Shaping a nanobody against HPr

The target is HPr, a small phosphocarrier protein of bacterial sugar uptake, here from the Terrabacteria group. The site is mostly helical and combines hydrophobic side chains with polar and positively charged ones.

Target sequence: MAVERTVTVQHPEGLHARPAAMFVQMASRYASEIEVEAKGQKSSAKSILGVLKLGVSRGEAVTIRATGADEEAAVEGLAAFLAGEADRGATS

Starting nanobody: QVQLVESGGGLVQPGGRLRLSCAASGFPISEAVMQWYRQSPGTERELVAAIVGRAGNRDYGDSVKGRFTISRDNAKTTVYLEMNSLKPEDTATYYCSAVWDGREYWGRGTQVTVSS

Predicted starting complex, target first:
Amino acid sequence: MAVERTVTVQHPEGLHARPAAMFVQMASRYASEIEVEAKGQKSSAKSILGVLKLGVSRGEAVTIRATGADEEAAVEGLAAFLAGEADRGATS
Amino acid sequence: QVQLVESGGGLVQPGGRLRLSCAASGFPISEAVMQWYRQSPGTERELVAAIVGRAGNRDYGDSVKGRFTISRDNAKTTVYLEMNSLKPEDTATYYCSAVWDGREYWGRGTQVTVSS
């Protein structure tokens, strides 16, 4: 049973450069398999090149799907990051 | 303090091979996004390869896929880039990069020159 959520990306750079790498690093900490879909294309959330190739800009929608033991936490955390809610705030 | 130190660059003939090393300290490389970028003068940095998180998922840029291999040794806290079948267009400064705990880190780079 997969969990998914669609969110609008709020980072000024979209899912490019540093935000993309941070997103992938966060995704890599979850045990779940995580898929990101945008503009009709899909990629693993744990693939930096896959995420970059989606070409997501600020204001574009992204769907996150997770399947695994921590699927709800993964979707919630990654969606919050994309929406600008979990941006660096948890980092000491 | 986080440090990334690249080594292993040099001059090599077309068709040759090199192995770059990135000695890392100050963070757990097994939890980071570890990346190799390259840049030639007058161009933007190009992502060459990455190895991601504990699972070690690997990615390669299209221009190097099949020729380069990223790997890491967690005990030595070192990331490697094995470069085979080198071409003149692979000439660039190669940078090790890490993303961990909301921060981005870069090494000083090592030069790779592929020339007859």

Numbering runs sequentially along each chain, without an antibody scheme. On HPr, the site takes in a helical stretch from Arg18 to Arg29, the loop residues Lys46 and Ser47, and the helix carrying Ile48 and Leu49. All structures and outcomes here are computed predictions, and no binding has been measured. Each mutant alters the nanobody and is compared with the parent sequence, meaning the best design so far.

The first mutant, p.Asn57Phe in CDR2, underperforms in silico. The asparagine only grazes HPr Lys46, whereas the ring rests against it, but the binder's Asp59 stops packing on HPr Ile48. That loss may outweigh the gain.

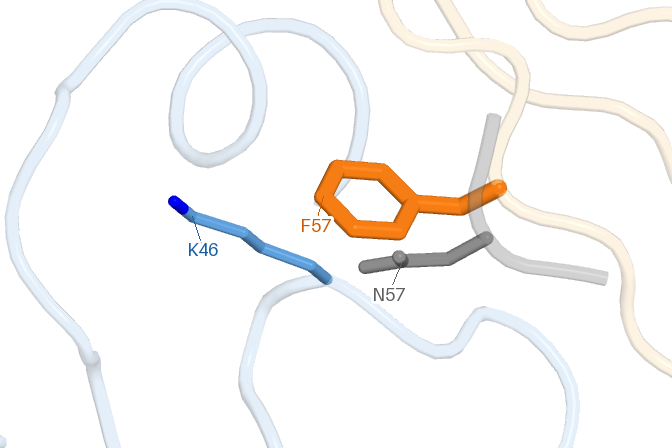
The p.Asn57Phe mutation beside HPr Lys46, with the old side chain gray, the new one orange and target residues blue. The close-ups each come from a single predicted structure, whose polar contacts are dashed; the text counts only contacts that most of the models share.

Pairing p.Val52Phe in CDR2 with p.Gly102Ser in CDR3 leaves predicted binding about unchanged. Phe52 keeps valine's contact with HPr Val24 and also reaches Ile48, while Ser102 gains a backbone hydrogen bond to HPr Arg18 and leans on Met22. Elsewhere, some packing is gained and some lost, perhaps in balance. The parent sequence stays.

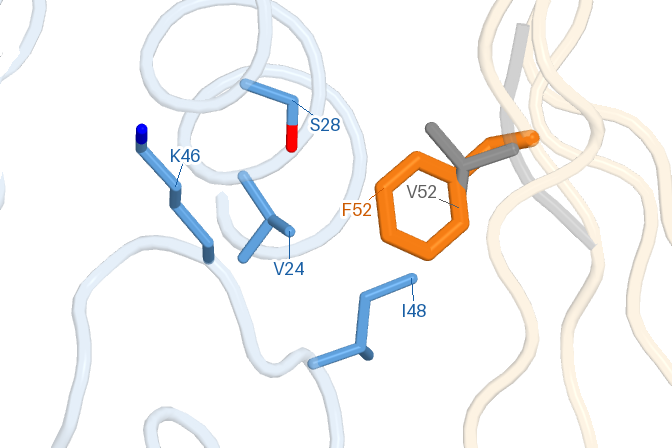
The p.Val52Phe mutation with HPr Val24, Ser28, Lys46 and Ile48, the old binder overlaid on the new pose.

Together, p.Gly53Arg in CDR2 and p.Val99Ile and p.Glu104Tyr in CDR3 are predicted to destabilize the complex severely. In the parent sequence, Gly53 brushes HPr Ser28, Val99 sits against Ala21 and Met22, and Glu104 against Arg18. All the replacements are larger, so crowding is plausible, but the mutant has no reliable pose to examine.

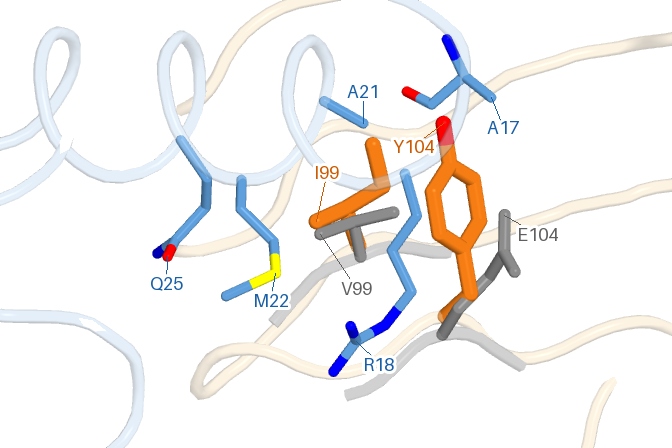
The p.Val99Ile and p.Glu104Tyr mutations near HPr Arg18, Ala21 and Met22, overlaid on the earlier pose.

The CDR1 mutation p.Val33Asn is predicted to diminish binding sharply. Val33 lies against HPr Val24 and Gln25, and with asparagine the model finds no convincing arrangement. A polar amide is probably costly to bury here.

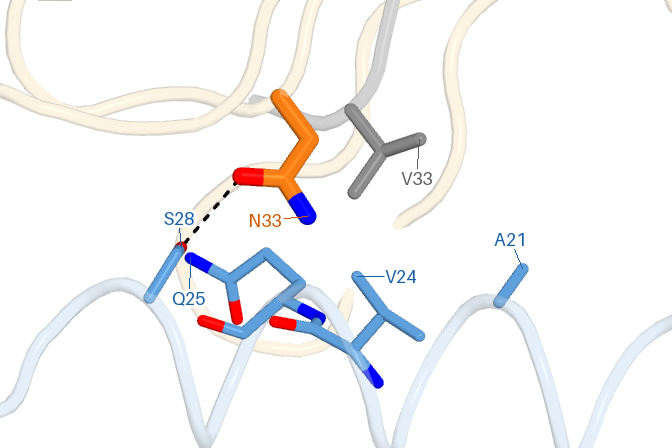
The p.Val33Asn mutation with HPr Ala21, Val24, Gln25 and Ser28.

In CDR2, p.Asp59Met underperforms by a wide margin in silico. Asp59 hydrogen-bonds to HPr Ser47 and to the backbone of Ile48 and Leu49. Backbone NH groups at the start of a helix lack partners within it, so they welcome a carboxylate. Methionine cannot cap them in this way, which may explain why the pose becomes uncertain.

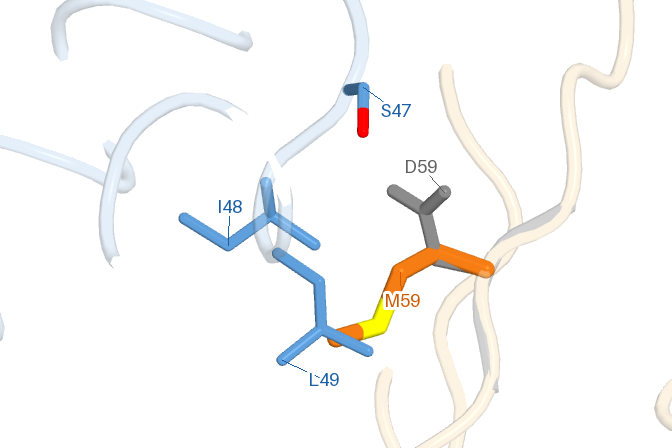
The p.Asp59Met mutation with HPr Ser47, Ile48 and Leu49, overlaid on the earlier pose.

Combining p.Glu31Arg in CDR1 with p.Val99Ile is predicted to destabilize the complex greatly, leaving no dependable pose. Glu31 forms a salt bridge with HPr Arg29, which an arginine would be expected to repel. However, Ile99 could also crowd HPr Ala21 and Met22, and neither mutation is tested alone.

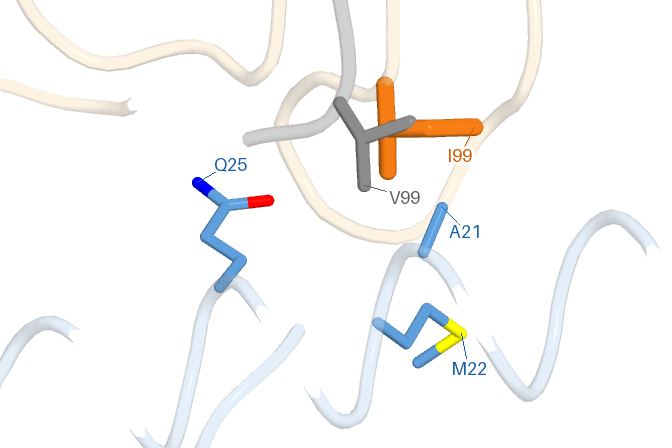
The p.Val99Ile mutation with HPr Ala21, Met22 and Gln25.

The mutation p.Asp59Glu is predicted to boost binding, and this mutant becomes the parent sequence. Glutamate makes the same hydrogen bonds and packing with HPr Ser47, Ile48 and Leu49, so the contacts do not explain the gain. Its extra methylene may let the carboxylate settle with less strain.

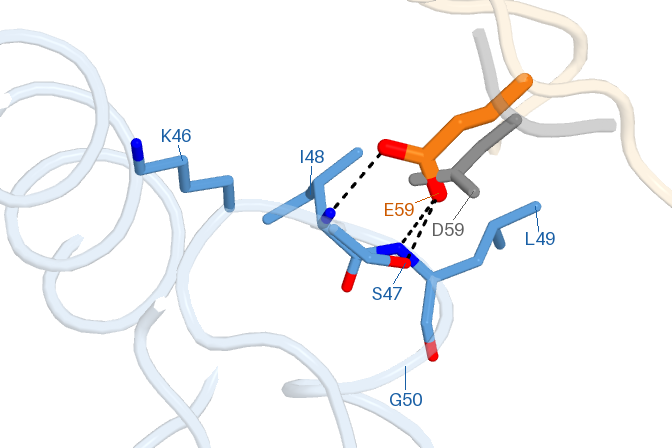
The p.Asp59Glu mutation beside HPr Lys46 through Gly50.

With p.Glu59Gln and p.Gly102Ala, the nanobody falls far behind in silico. Gln59 retains the hydrogen bonds but no longer packs against HPr Ile48 and Leu49, and it lacks the charge that suits a helix's amino end. Ala102, like the glycine, only skims HPr Arg18 and Met22, and now Gln25 too.

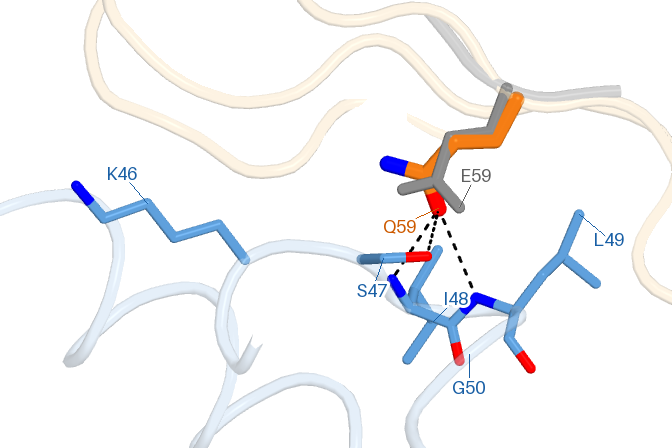
The p.Glu59Gln mutation beside HPr Ser47, Ile48 and Leu49.

Joining p.Glu59Gln to p.Val99Thr is predicted to diminish binding greatly. Thr99 keeps valine's contacts with HPr Ala21 and Met22, though it brings a hydroxyl to a nonpolar patch. Gln59 adds a hydrogen bond to the backbone of HPr Lys46 but again gives up packing on Ile48 and Leu49. Both glutamine mutants point toward a need for negative charge, although neither isolates it.

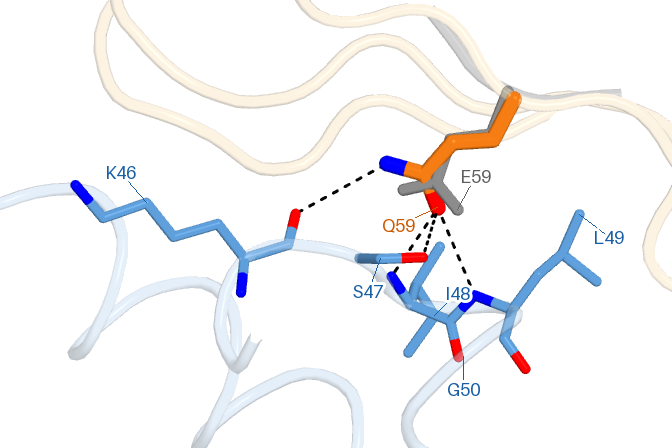
The p.Glu59Gln mutation beside HPr Lys46 through Gly50.

The mutant carrying p.Glu59Ile, p.Val99Tyr and, also in CDR3, p.Arg103Tyr underperforms heavily in silico and has no trustworthy pose. Replacing Arg103 removes a like charge near HPr Arg88. Yet isoleucine cannot reproduce Glu59's hydrogen bonds, and tyrosine may be too bulky against HPr Ala21 and Met22.

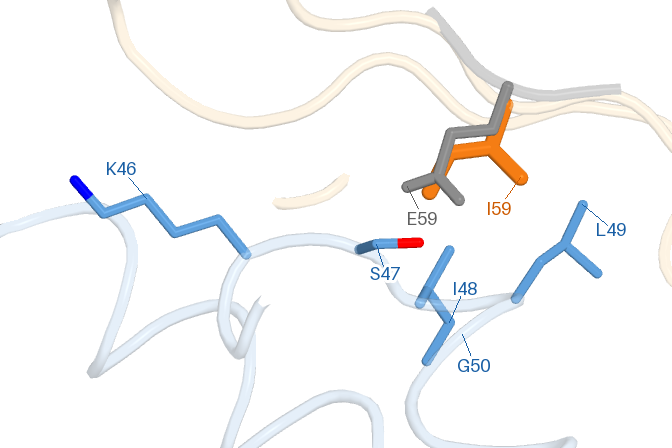
The p.Glu59Ile mutation beside HPr Lys46 through Gly50, overlaid on the earlier pose.

On its own, p.Val33Ser is predicted to destabilize the complex substantially. Serine hydrogen-bonds to HPr Gln25 but gives up valine's contact with Val24. The binder's Val52 also gains packing on HPr Ile48, and its Glu104 a salt bridge with HPr Arg18. As with asparagine, the likely lesson is that polar groups cannot stand in for hydrophobic bulk at position 33.

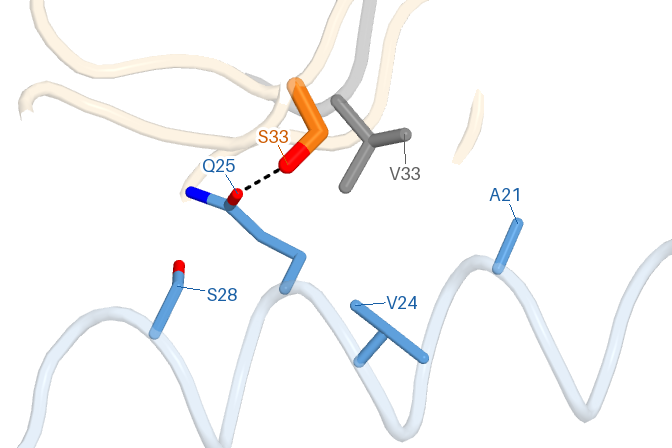
The p.Val33Ser mutation with HPr Ala21, Val24, Gln25 and Ser28.

The CDR1 pair p.Val33Leu and p.Gln35Val outperforms the parent sequence in silico and replaces it. Leu33 keeps the contact with HPr Gln25 and trades Val24 for Ala21. Gln35 only grazes HPr Ala21 and Ile48, and Val35 makes no lasting contact. Leucine may fill the space better, or removing a polar amide nearby may help; the effects cannot be separated.

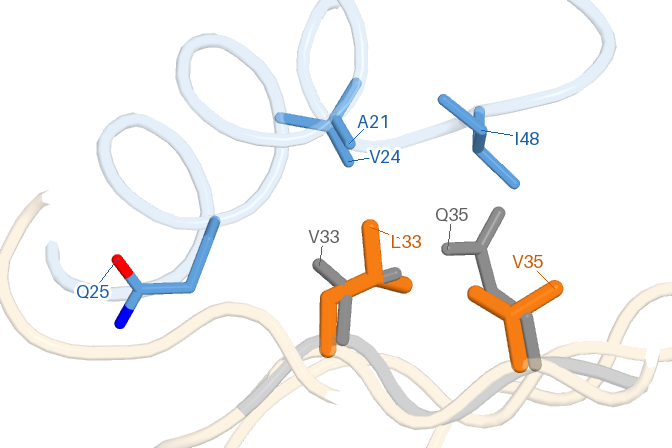
The p.Val33Leu and p.Gln35Val mutations with HPr Ala21, Val24, Gln25 and Ile48.

In CDR3, p.Asp101Arg is predicted to diminish binding. Aspartate scarcely meets HPr Gln25, while Arg101 gains a backbone hydrogen bond to it. However, the new positive charge lies close to HPr Arg29, and repulsion probably dominates.

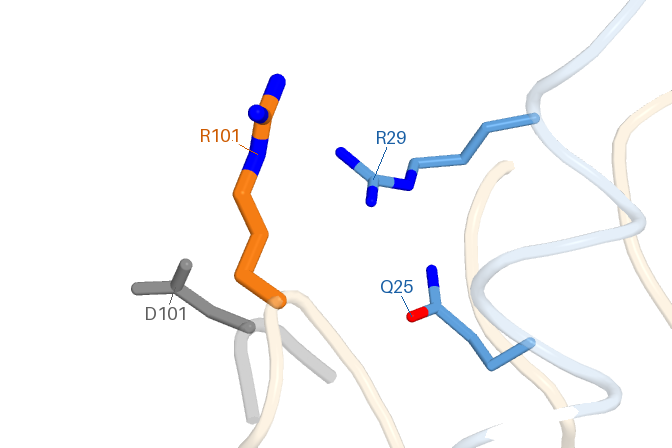
The p.Asp101Arg mutation with HPr Gln25 and Arg29.

Introducing p.Leu33Phe causes a large predicted destabilization of the complex. Leucine fits against HPr Ala21 and Gln25, whereas phenylalanine yields no credible pose. The ring is presumably too large or rigid, so hydrophobicity alone seems insufficient.

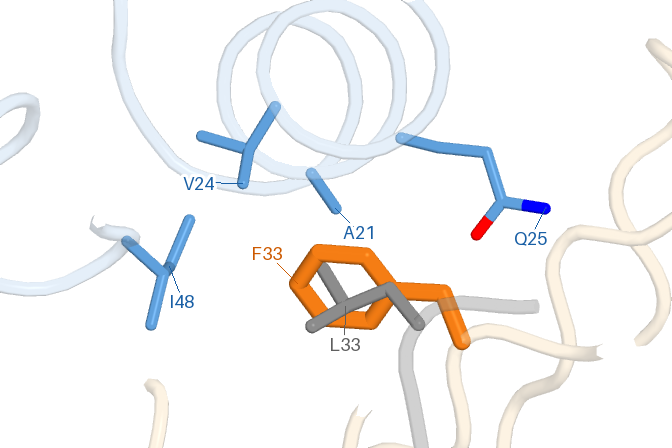
The p.Leu33Phe mutation with HPr Ala21, Val24, Gln25 and Ile48.

Together, p.Pro28Ala in CDR1, p.Asn57Phe and p.Arg103His are predicted to stabilize the complex, giving a new parent sequence. None of the outgoing residues holds a steady target contact, and neither does the new Ala28. Phe57 now lies against HPr Ser47, His103 brushes HPr Arg18, and the binder's Glu31 regains its salt bridge with HPr Arg29. Since p.Asn57Phe underperforms alone in the starting nanobody, either its effect depends on context or its companions supply the gain.

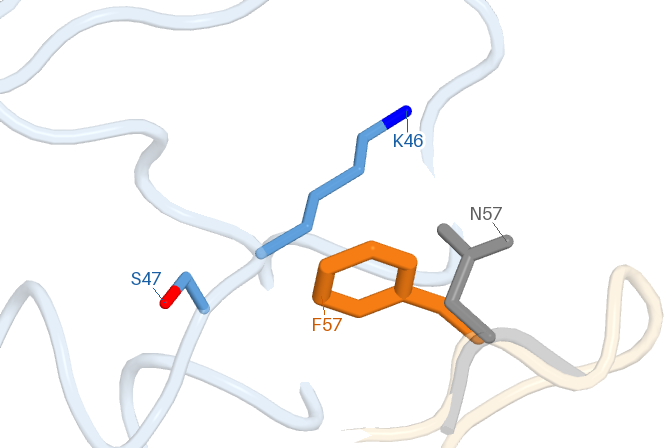
The p.Asn57Phe mutation with HPr Lys46 and Ser47.

The combination of p.Glu59Ile and p.His103Gln is predicted to diminish binding steeply, and no reliable pose emerges. His103 has only a glancing contact with HPr Arg18 to lose. Glu59 hydrogen-bonds to HPr Ser47 and the backbone of Ile48 and Leu49, making its replacement the likelier cause.

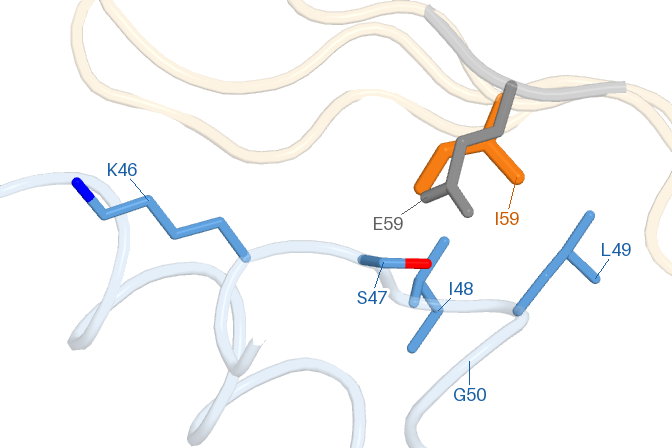
The p.Glu59Ile mutation beside HPr Lys46 through Gly50, overlaid on the earlier pose.

The best design carries p.Pro28Ala, p.Val33Leu, p.Gln35Val, p.Asn57Phe, p.Asp59Glu and p.Arg103His. It far outperforms the starting nanobody in silico, with a confidently predicted interface.

Final nanobody: QVQLVESGGGLVQPGGRLRLSCAASGFAISEALMVWYRQSPGTERELVAAIVGRAGFREYGDSVKGRFTISRDNAKTTVYLEMNSLKPEDTATYYCSAVWDGHEYWGRGTQVTVSS

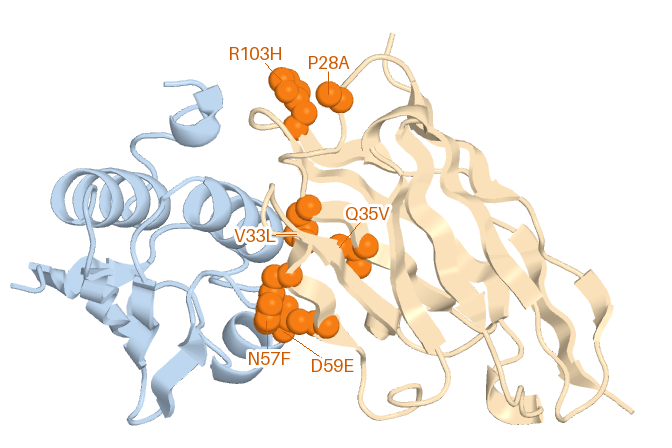
The final complex, with HPr pale blue, the nanobody pale orange and side chains that differ from the start as orange spheres.

Against HPr, the predictions favor a carboxylate at binder position 59, preferably glutamate, facing the target's Ser47 and the backbone of Ile48 and Leu49. They also favor a medium-sized aliphatic residue at position 33, here leucine accompanied by Val35, against HPr Ala21 and Gln25. Binder Val99 covers HPr Ala21, Met22 and Gln25, and is best retained, although its replacements are never tested alone. Around this core, the binder's Glu31 pairs with HPr Arg29, its framework Leu47 covers HPr Ile48 and Leu49, its Val52 and Phe57 meet HPr Ser28 and Ser47 respectively, and its Gly102 and Glu104 engage HPr Arg18. The predictions argue against neutral residues at position 59, polar or aromatic ones at position 33, and added positive charge near HPr Arg29.